Scientist: Our nanobody covers a patch of strands and neighbouring loops on a CUB domain-containing protein from Ovalentaria.

The target sequence is LWLSINCNVVLTEAQGDFTSPCYPQKYPNSHTCKWTMQAPTGFIIQLSFLDFELEEAQDCMYDRVVVNTGSTESKFCGLTARGLTLNSTRNVMEVSFISDFSIQKKGFTVSFQHDLKQAVGMLL

The starting nanobody is QVQLVESGGGLVQAGGSLRLSCAASGFTGRIDSDYWYRQAPGKEREWVAAIYVSNGYTRYADSVKGRFTISRDNAKNTVYLQMNSLKPEDTAVYYCNVLIEVEPLIWGHYWGQGTQVTVSA

Modelled complex:
Amino acid sequence: LWLSINCNVVLTEAQGDFTSPCYPQKYPNSHTCKWTMQAPTGFIIQLSFLDFELEEAQDCMYDRVVVNTGSTESKFCGLTARGLTLNSTRNVMEVSFISDFSIQKKGFTVSFQHDLKQAVGMLL
Amino acid sequence: QVQLVESGGGLVQAGGSLRLSCAASGFTGRIDSDYWYRQAPGKEREWVAAIYVSNGYTRYADSVKGRFTISRDNAKNTVYLQMNSLKPEDTAVYYCNVLIEVEPLIWGHYWGQGTQVTVSA
């Protein structure tokens, strides 16, 4: 009997990178992983997809990456996140990767950094 | 913790039918999708069917299209595999796999222990 690998990683460094499993080789089937990027209070997280290729599907229902910025939750597959940059609204950003049973692709690589947020909301 | 209970396997003659069940419990989140896989002796695991909870969409491996039907009972968190017109090459251990959000924003694939299906000529 075999089991899926389900991973859950917390990243606290001021900048860094991570990849889908096995990148740049094809990612495994039936896999999940979550990266939680956590910054000090008063910072936000800027995240960039430096490379991205997942199985394309209607509504990304097969393989997908889900990014929670704190205010939005966005789902990506195919090539849609390649070159995209996202900012969190607060000091936490979460990225989840889910693969299903079939077509495997190269996956993705992410670069992230903490940015000191100097916003109008902080003056209140 | 997540528990998957499979049932419905057995011995059947070619041309016969069986219905497999897999009941999921032990979580407070939601199921995204359910899958059936099978593994014949000496072979790699292969995917058989999928159902996606949000829209009811189903997919099947070519080898079982038209003979197998995946379905689920949302109230019971139970997925089924109706297997008709069974062939000896369908002989395998059948496994359910369920993609579950076990805590907010934490998904996982969970596997049952398997149920044997044997189709005699």
């Amino acid at each position: 009997l075999w089991l899926s690998i389900n991973c859950n990683v917390v990243l606290t460094e001021a900048q860094g990178d991570f990849t889908s499993p096995c990148y740049p080789q094809k990612y495994p089937n039936s896999h999940t992983c979550k990266w939680t990027m956590q910054a000090p209070t008063g910072f936000i997280i800027q995240l960039s997809f430096l490379d991205f290729e997942l199985e394309e599907a209607q509504d990304c229902m097969y393989d997908r990456v889900v990014v929670n910025t704190g205010s939005t939750e966005s789902k990506f597959c195919g090539l849609t996140a390649r070159g995209l940059t996202l900012n969190s609204t607060r000091n936490v950003m979460e990225v989840s990767f889910i693969s299903d049973f079939s077509i495997q692709k190269k996956g993705f690589t992410v670069s992230f950094q903490h940015d000191l947020k100097q916003a109008v909301g902080m003056l209140l | 913790q997540v528990q998957l209970v499979e049932s419905g396997g057995g011995l059947v003659q070619a041309g016969g039918s069986l219905r497999l069940s897999c009941a999921a419990s032990g979580f407070t989140g939601r199921i995204d999708s359910d899958y059936w896989y099978r593994q014949a002796p000496g072979k790699e695991r292969e995917w058989v069917a999928a159902i996606y909870v949000s829209n009811g969409y189903t997919r099947y491996a070519d080898s079982v299209k038209g003979r197998f039907t995946i379905s689920r009972d949302n109230a019971k968190n139970t997925v089924y595999l109706q297997m008709n017109s069974l062939k000896p090459e369908d002989t395998a251990v059948y496994y359910c796999n369920v993609l579950i959000e076990v805590e907010p924003l934490i998904w996982g694939h969970y596997w049952g222990q398997g149920t044997q299906v044997t189709v005699s000529a």

With each chain numbered sequentially, what lies on that surface?

Colleague: The target's strands present Thr32, Lys34, Glu94, Ser96 and Ile98, largely to the binder's CDR3. Its loops present Met61, Tyr62, Asp100 and Phe101 to CDR1, CDR2 and the framework. Every structure and binding outcome here is computed, not measured.

Scientist: Call the best design so far the template. The first mutant has arginine in place of Gly108, a CDR3 residue that grazes the target's Asn6 and Thr32. Does that help, hurt or make no difference?

Colleague: It is predicted to hurt. Arginine rests against Asn6, and the binder's Leu105 and Trp107 gain contacts with the target's Glu73 and Val66. More contact need not mean a better fit, and the loop may depend on glycine's flexibility.

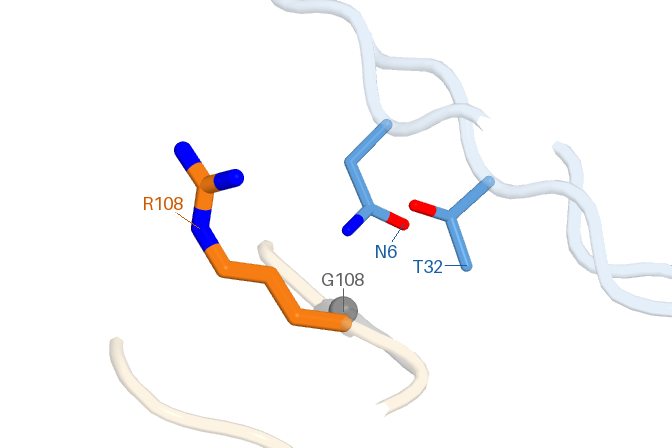
Arginine in place of Gly108 near Asn6 and Thr32, with the old residue gray, the new one orange and target residues blue. Throughout, dashed lines are the polar contacts of just the one model drawn; the description keeps to bonds found in a majority of the models.

Scientist: Trp107 in CDR3 lies against the target's Thr32, Ser96 and Ile98, with a backbone hydrogen bond to Thr32. How does a mutant with phenylalanine there bind?

Colleague: More tightly, by prediction, so it becomes the template. Phenylalanine gives up Ser96 but keeps the rest, and the binder's His109 gains a backbone hydrogen bond to the target's Ser4. The smaller ring probably lets the loop settle closer.

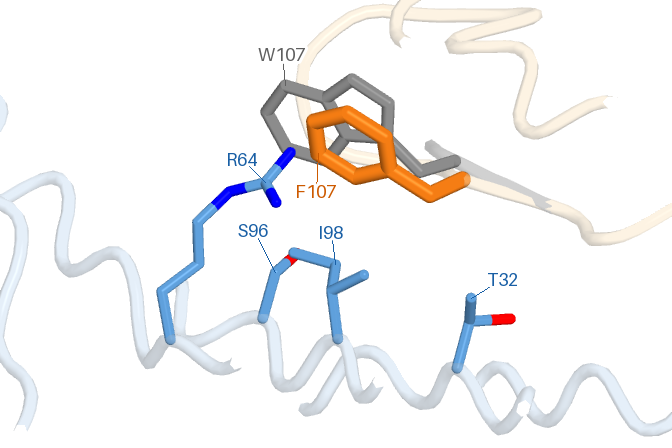
Phenylalanine in place of Trp107, with the target's Thr32, Arg64, Ser96 and Ile98.

Scientist: Does leucine in place of Gly108, beside the target's Asn6 and Thr32, leave affinity intact?

Colleague: No, predicted affinity drops. Leucine touches Asn6, but the binder's His109 loses its backbone hydrogen bond to that residue. Since an uncharged side chain also hurts, bulk or lost flexibility seems the likelier problem.

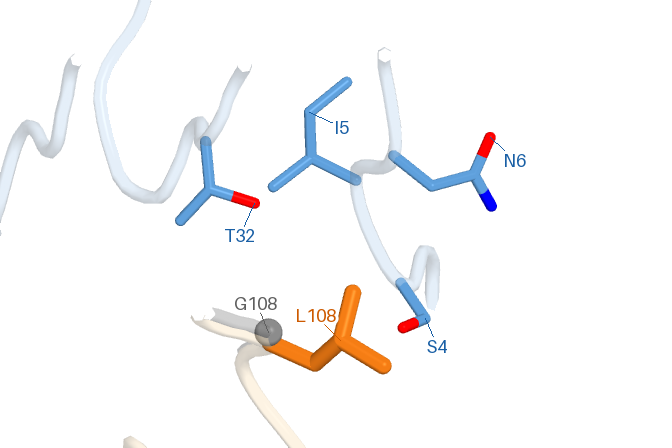
Leucine in place of Gly108, with the target's Ser4, Ile5, Asn6 and Thr32.

Scientist: Tyr57 in CDR2 leans on the target's Met61. Were the binder to carry glycine there, how would it fare?

Colleague: Likely on par with the template, which stays. Glycine makes no consistent target contact, so the ring's contact with Met61 appears to contribute little.

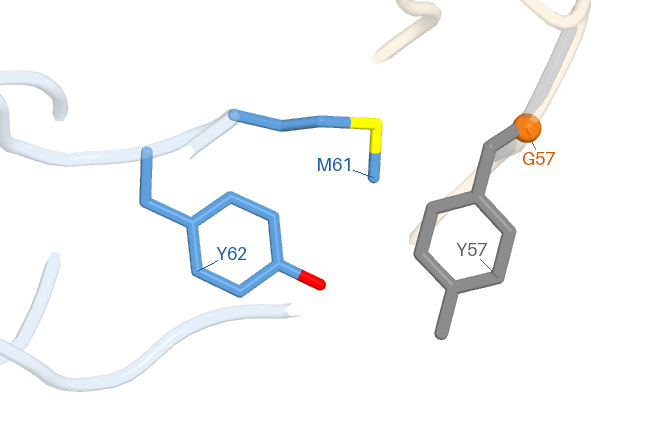
Glycine in place of Tyr57, with the target's Met61 and Tyr62.

Scientist: Leu105 in CDR3 nestles among the target's Lys34, Val66 and Glu94, its backbone hydrogen-bonded to Ser96. With phenylalanine in its place, does the binder attach better?

Colleague: No, it is expected to attach less well. The hydrogen bond and Lys34 contact survive, but the ring trades Val66 and Glu94 for Asn68 and Glu73. It may be too large for the space leucine occupies.

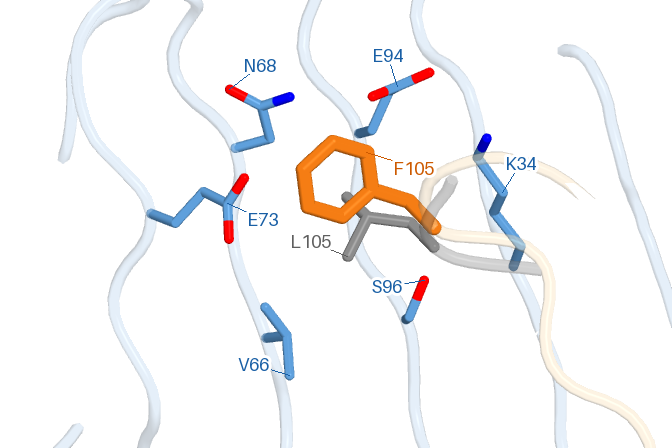
Phenylalanine in place of Leu105, with the target's Lys34, Val66, Asn68, Glu73, Glu94 and Ser96.

Scientist: Is aspartate in place of Tyr57, the binder's contact with target Met61, deleterious?

Colleague: No, it is neutral in the prediction, and we keep the template. Aspartate only brushes Met61, and the binder's Tyr37 loses contact with the target's Phe101. Position 57 seems to tolerate even a negative charge.

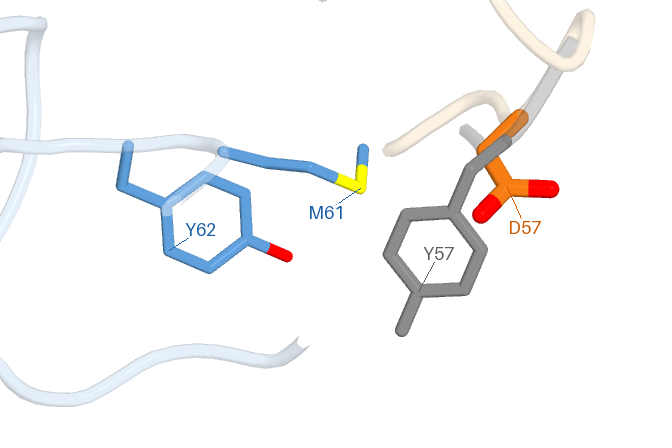
Aspartate in place of Tyr57, with the target's Met61 and Tyr62.

Scientist: This mutant combines leucine in place of Tyr35, leucine in place of Arg59 and glycine in place of Tyr110. Tyr35 in CDR1 touches the target's Asp100 and Phe101. Arg59 in CDR2 touches Tyr62 and Phe101 and forms a salt bridge with Asp100, while Tyr110 in CDR3 skims Ser4 and Asn6. How do you rate the set?

Colleague: It hurts predicted binding badly. No reliable bound arrangement emerges, so there are no new contacts to describe. Disturbing both neighbours of Asp100 and Phe101 could be responsible, but no single replacement can be blamed.

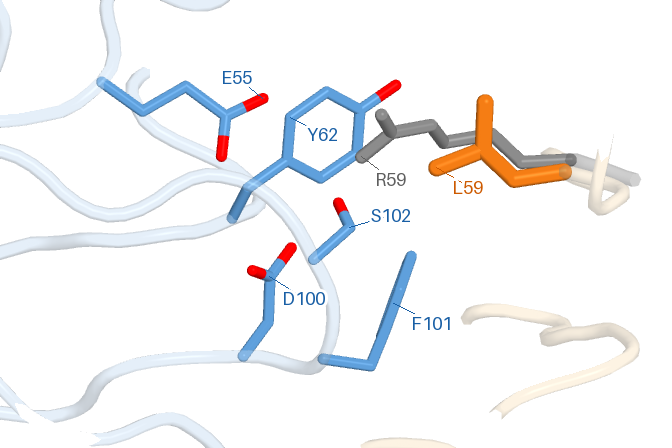
Leucine in place of Arg59, one of the combined replacements, with the target's Glu55, Tyr62, Asp100, Phe101 and Ser102.

Scientist: Leu99 in CDR3 meets the target's Ile98. Describe binding with phenylalanine in its place.

Colleague: It is predicted to be far weaker, and the binder's placement becomes uncertain. Perhaps this hydrophobic contact needs leucine's particular shape, though there is no trustworthy structure to confirm that.

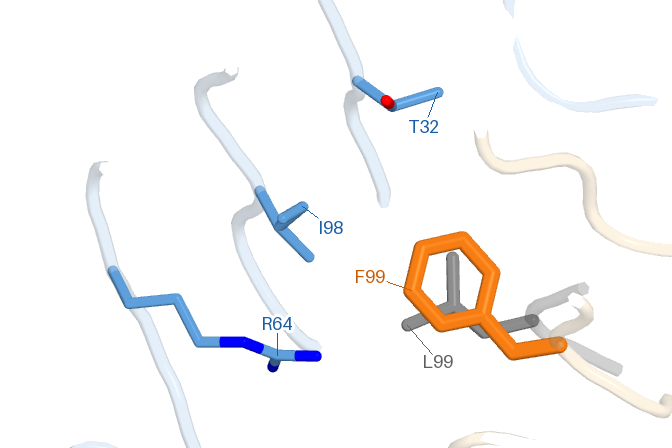
Phenylalanine in place of Leu99, with the target's Thr32, Arg64 and Ile98.

Scientist: Is affinity intact with tyrosine in place of Gly108, which lightly touches the target's Asn6 and Thr32?

Colleague: No, computed affinity falls. Tyrosine lies against Asn6, while the binder's His109 loses its backbone hydrogen bond to the target's Ser4. Charged, aliphatic and aromatic replacements all do worse, suggesting that the loop is best without a side chain here.

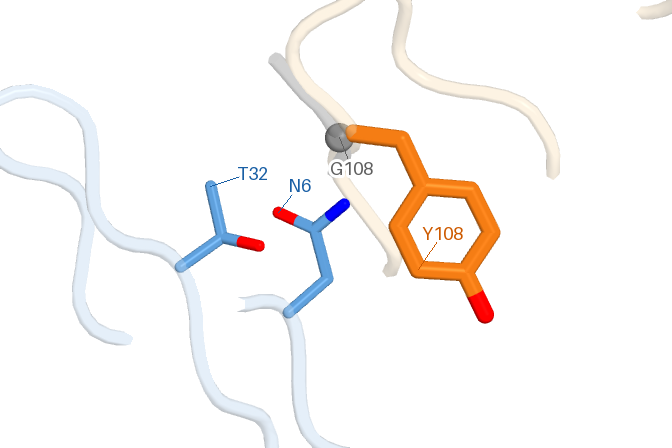
Tyrosine in place of Gly108, with the target's Asn6 and Thr32.

Scientist: Suppose the binder carries only leucine in place of Arg59, which contacts the target's Tyr62, Phe101 and Asp100. How would it fare?

Colleague: Likely worse than the template, though less severely than the triple mutant. Leucine still reaches both aromatic rings but cannot form the salt bridge with Asp100. Losing a positive charge near that acid plausibly explains the cost.

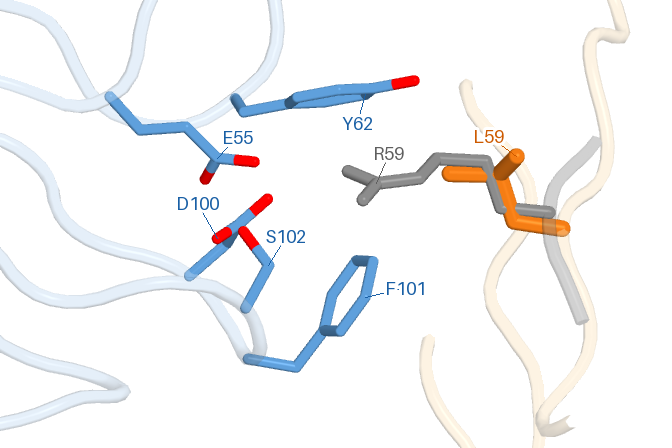
Leucine alone in place of Arg59, with the target's Glu55, Tyr62, Asp100, Phe101 and Ser102.

Scientist: Tyr52 in CDR2 rests on the target's Tyr62 and hydrogen-bonds to Asp100. Does arginine in its place make the binder attach better?

Colleague: No, the modelled attachment is much poorer. Arginine forms a salt bridge with the target's Asp59, hydrogen-bonds to the Cys60 backbone and touches Met61, but it comes close to the target's Arg64 and Lys75. Repulsion from those positive charges and loss of the Tyr62 contact probably outweigh the gains. The binder's His109 also loses its backbone bond to target Asn6.

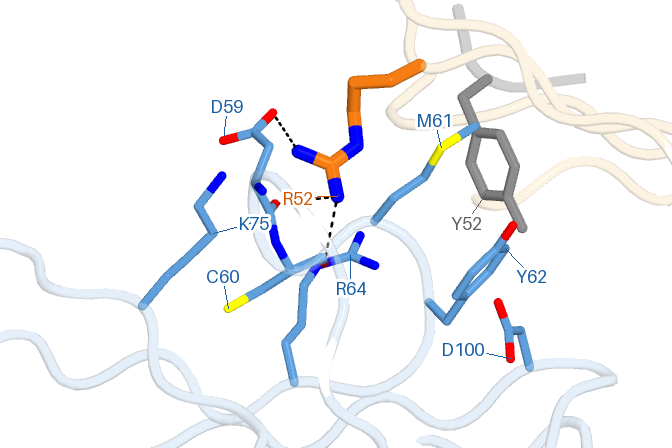
Arginine in place of Tyr52, with the target's Asp59, Cys60, Met61, Tyr62, Arg64, Lys75 and Asp100.

Scientist: Ile106 in CDR3 touches the target's Lys34. Is leucine in its place deleterious?

Colleague: No, it is predicted to be advantageous, and this mutant is the new template. Leucine keeps Lys34 and also reaches the target's Ile5 and Asn8. Branching farther from the backbone seems to suit this surface, even though the binder's His109 loses its backbone bond to target Ser4.

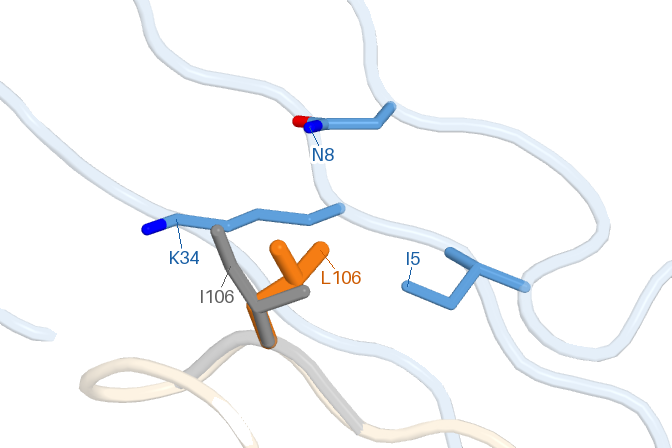
Leucine in place of Ile106, with the target's Ile5, Asn8 and Lys34.

Scientist: Arg59 lies against the target's Tyr62 and Phe101 and pairs with Asp100. How do you rate tyrosine in its place?

Colleague: It hurts, by prediction. Tyrosine keeps only Tyr62, and the binder's Tyr52 gains contact with Phe101 as its Tyr37 loses it. As with leucine, a neutral side chain seems a poor substitute near Asp100.

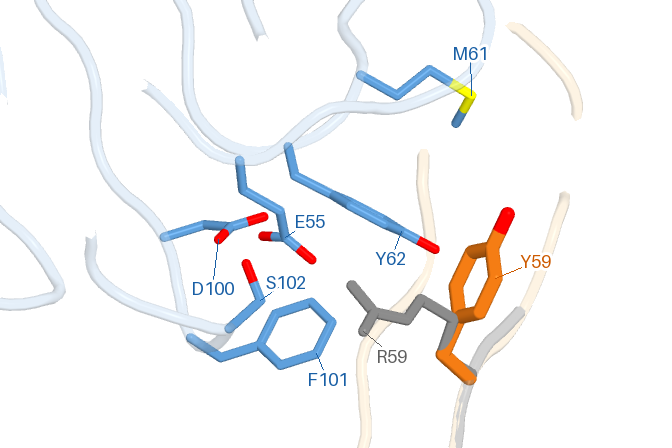
Tyrosine in place of Arg59, with the target's Glu55, Met61, Tyr62, Asp100, Phe101 and Ser102.

Scientist: Now take isoleucine in place of Tyr52, threonine in place of Tyr57 and arginine in place of Pro104. The tyrosines touch the target's Tyr62 and Met61 respectively, and Pro104 in CDR3 has a backbone hydrogen bond to Lys34. How does this mutant bind?

Colleague: More tightly in the prediction, so it takes over as template. All those contacts persist, and Arg104 adds a salt bridge with the target's Glu94. That may help, but the replacements cannot be credited separately. The binder's Arg45 leaves target Trp2 and its Arg59 loses the bridge to Asp100, so that bridge cannot be the whole story at position 59.

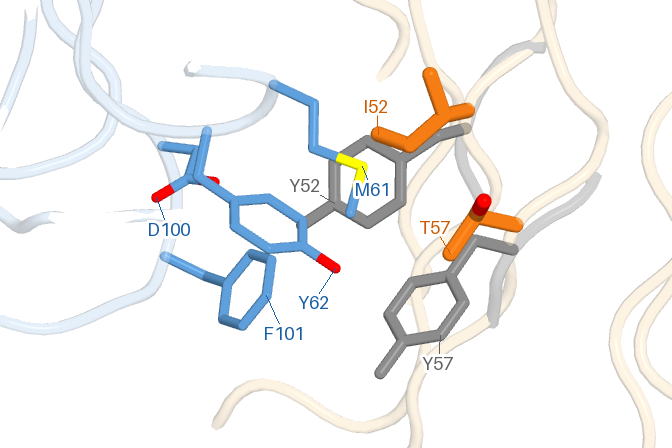
Isoleucine in place of Tyr52 and threonine in place of Tyr57, with the target's Met61, Tyr62, Asp100 and Phe101.

Scientist: In this template Leu105 touches the target's Lys34, Val66, Glu94 and Ser96. Does phenylalanine in its place leave affinity intact here?

Colleague: No, predicted affinity drops again. The ring keeps Val66 and the backbone bond to Ser96 but shifts toward Asn68 and Glu73. The binder's Arg104 also switches its salt bridge from Glu94 to Glu73, suggesting that the larger residue displaces this part of the loop.

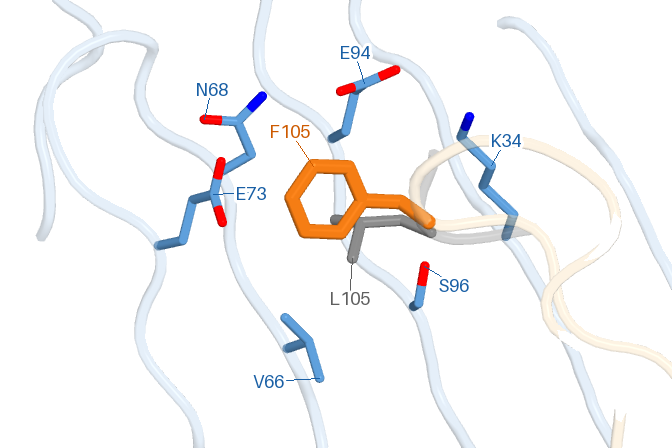
Phenylalanine in place of Leu105 in the updated template, with the target's Lys34, Val66, Asn68, Glu73, Glu94 and Ser96.

Scientist: Were the binder to carry methionine in place of Leu99, against the target's Ile98, how would it fare?

Colleague: Likely far worse. Methionine still touches Ile98, and the binder's Tyr110 loses contact with target Ser4, which hardly explains so large a drop. Together with the phenylalanine result, it suggests that hydrophobicity alone is not enough here.

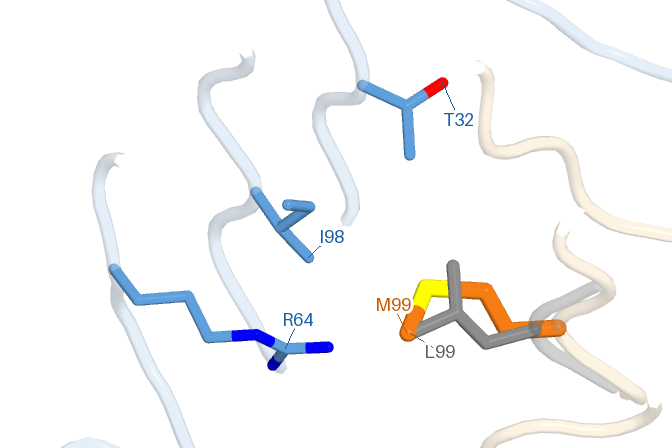
Methionine in place of Leu99, with the target's Thr32, Arg64 and Ile98.

Scientist: Which design is best overall?

Colleague: The template carrying Ile52, Thr57, Arg104, Leu106 and Phe107. It is predicted to bind far better than the starting nanobody, with a confidently modelled interface.

Its sequence is QVQLVESGGGLVQAGGSLRLSCAASGFTGRIDSDYWYRQAPGKEREWVAAIIVSNGTTRYADSVKGRFTISRDNAKNTVYLQMNSLKPEDTAVYYCNVLIEVERLLFGHYWGQGTQVTVSA

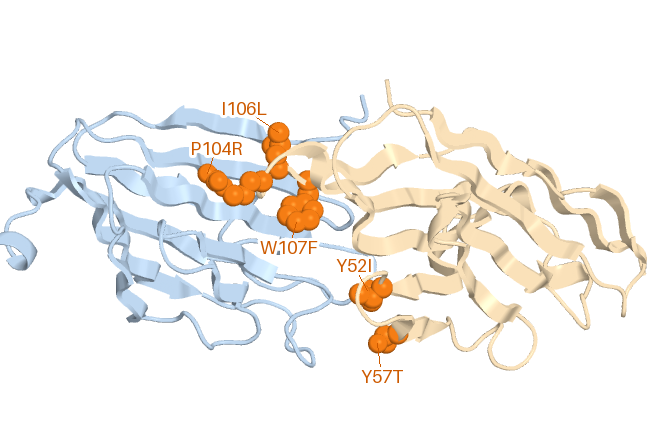
The whole final complex, with the target pale blue, the binder pale orange and the side chains that differ from the start as orange spheres.

Scientist: What does this target want from a binder?

Colleague: The predictions favor a closely fitted CDR3 on the target's strands: Leu99 against Ile98, Leu105 by Val66 and Ser96, Leu106 reaching Ile5, Asn8 and Lys34, and Phe107 over Thr32 and Ile98, followed by glycine at 108. Arginine at 104 near target Glu94 and isoleucine at 52 against target Tyr62 belong to a favored combination, while position 57 is permissive.

In the best model, the binder's Tyr35, Tyr37, Trp47, Ala50 and Arg59 surround the target's Phe101. Its Asp32 pairs with target Arg64, and its His109 hydrogen-bonds to the target's backbone, though neither is varied here.

The predictions disfavor bulky side chains at 108, phenylalanine at 105, phenylalanine or methionine at 99, leucine or tyrosine at 59, and arginine at 52, where it approaches the target's own positive charges.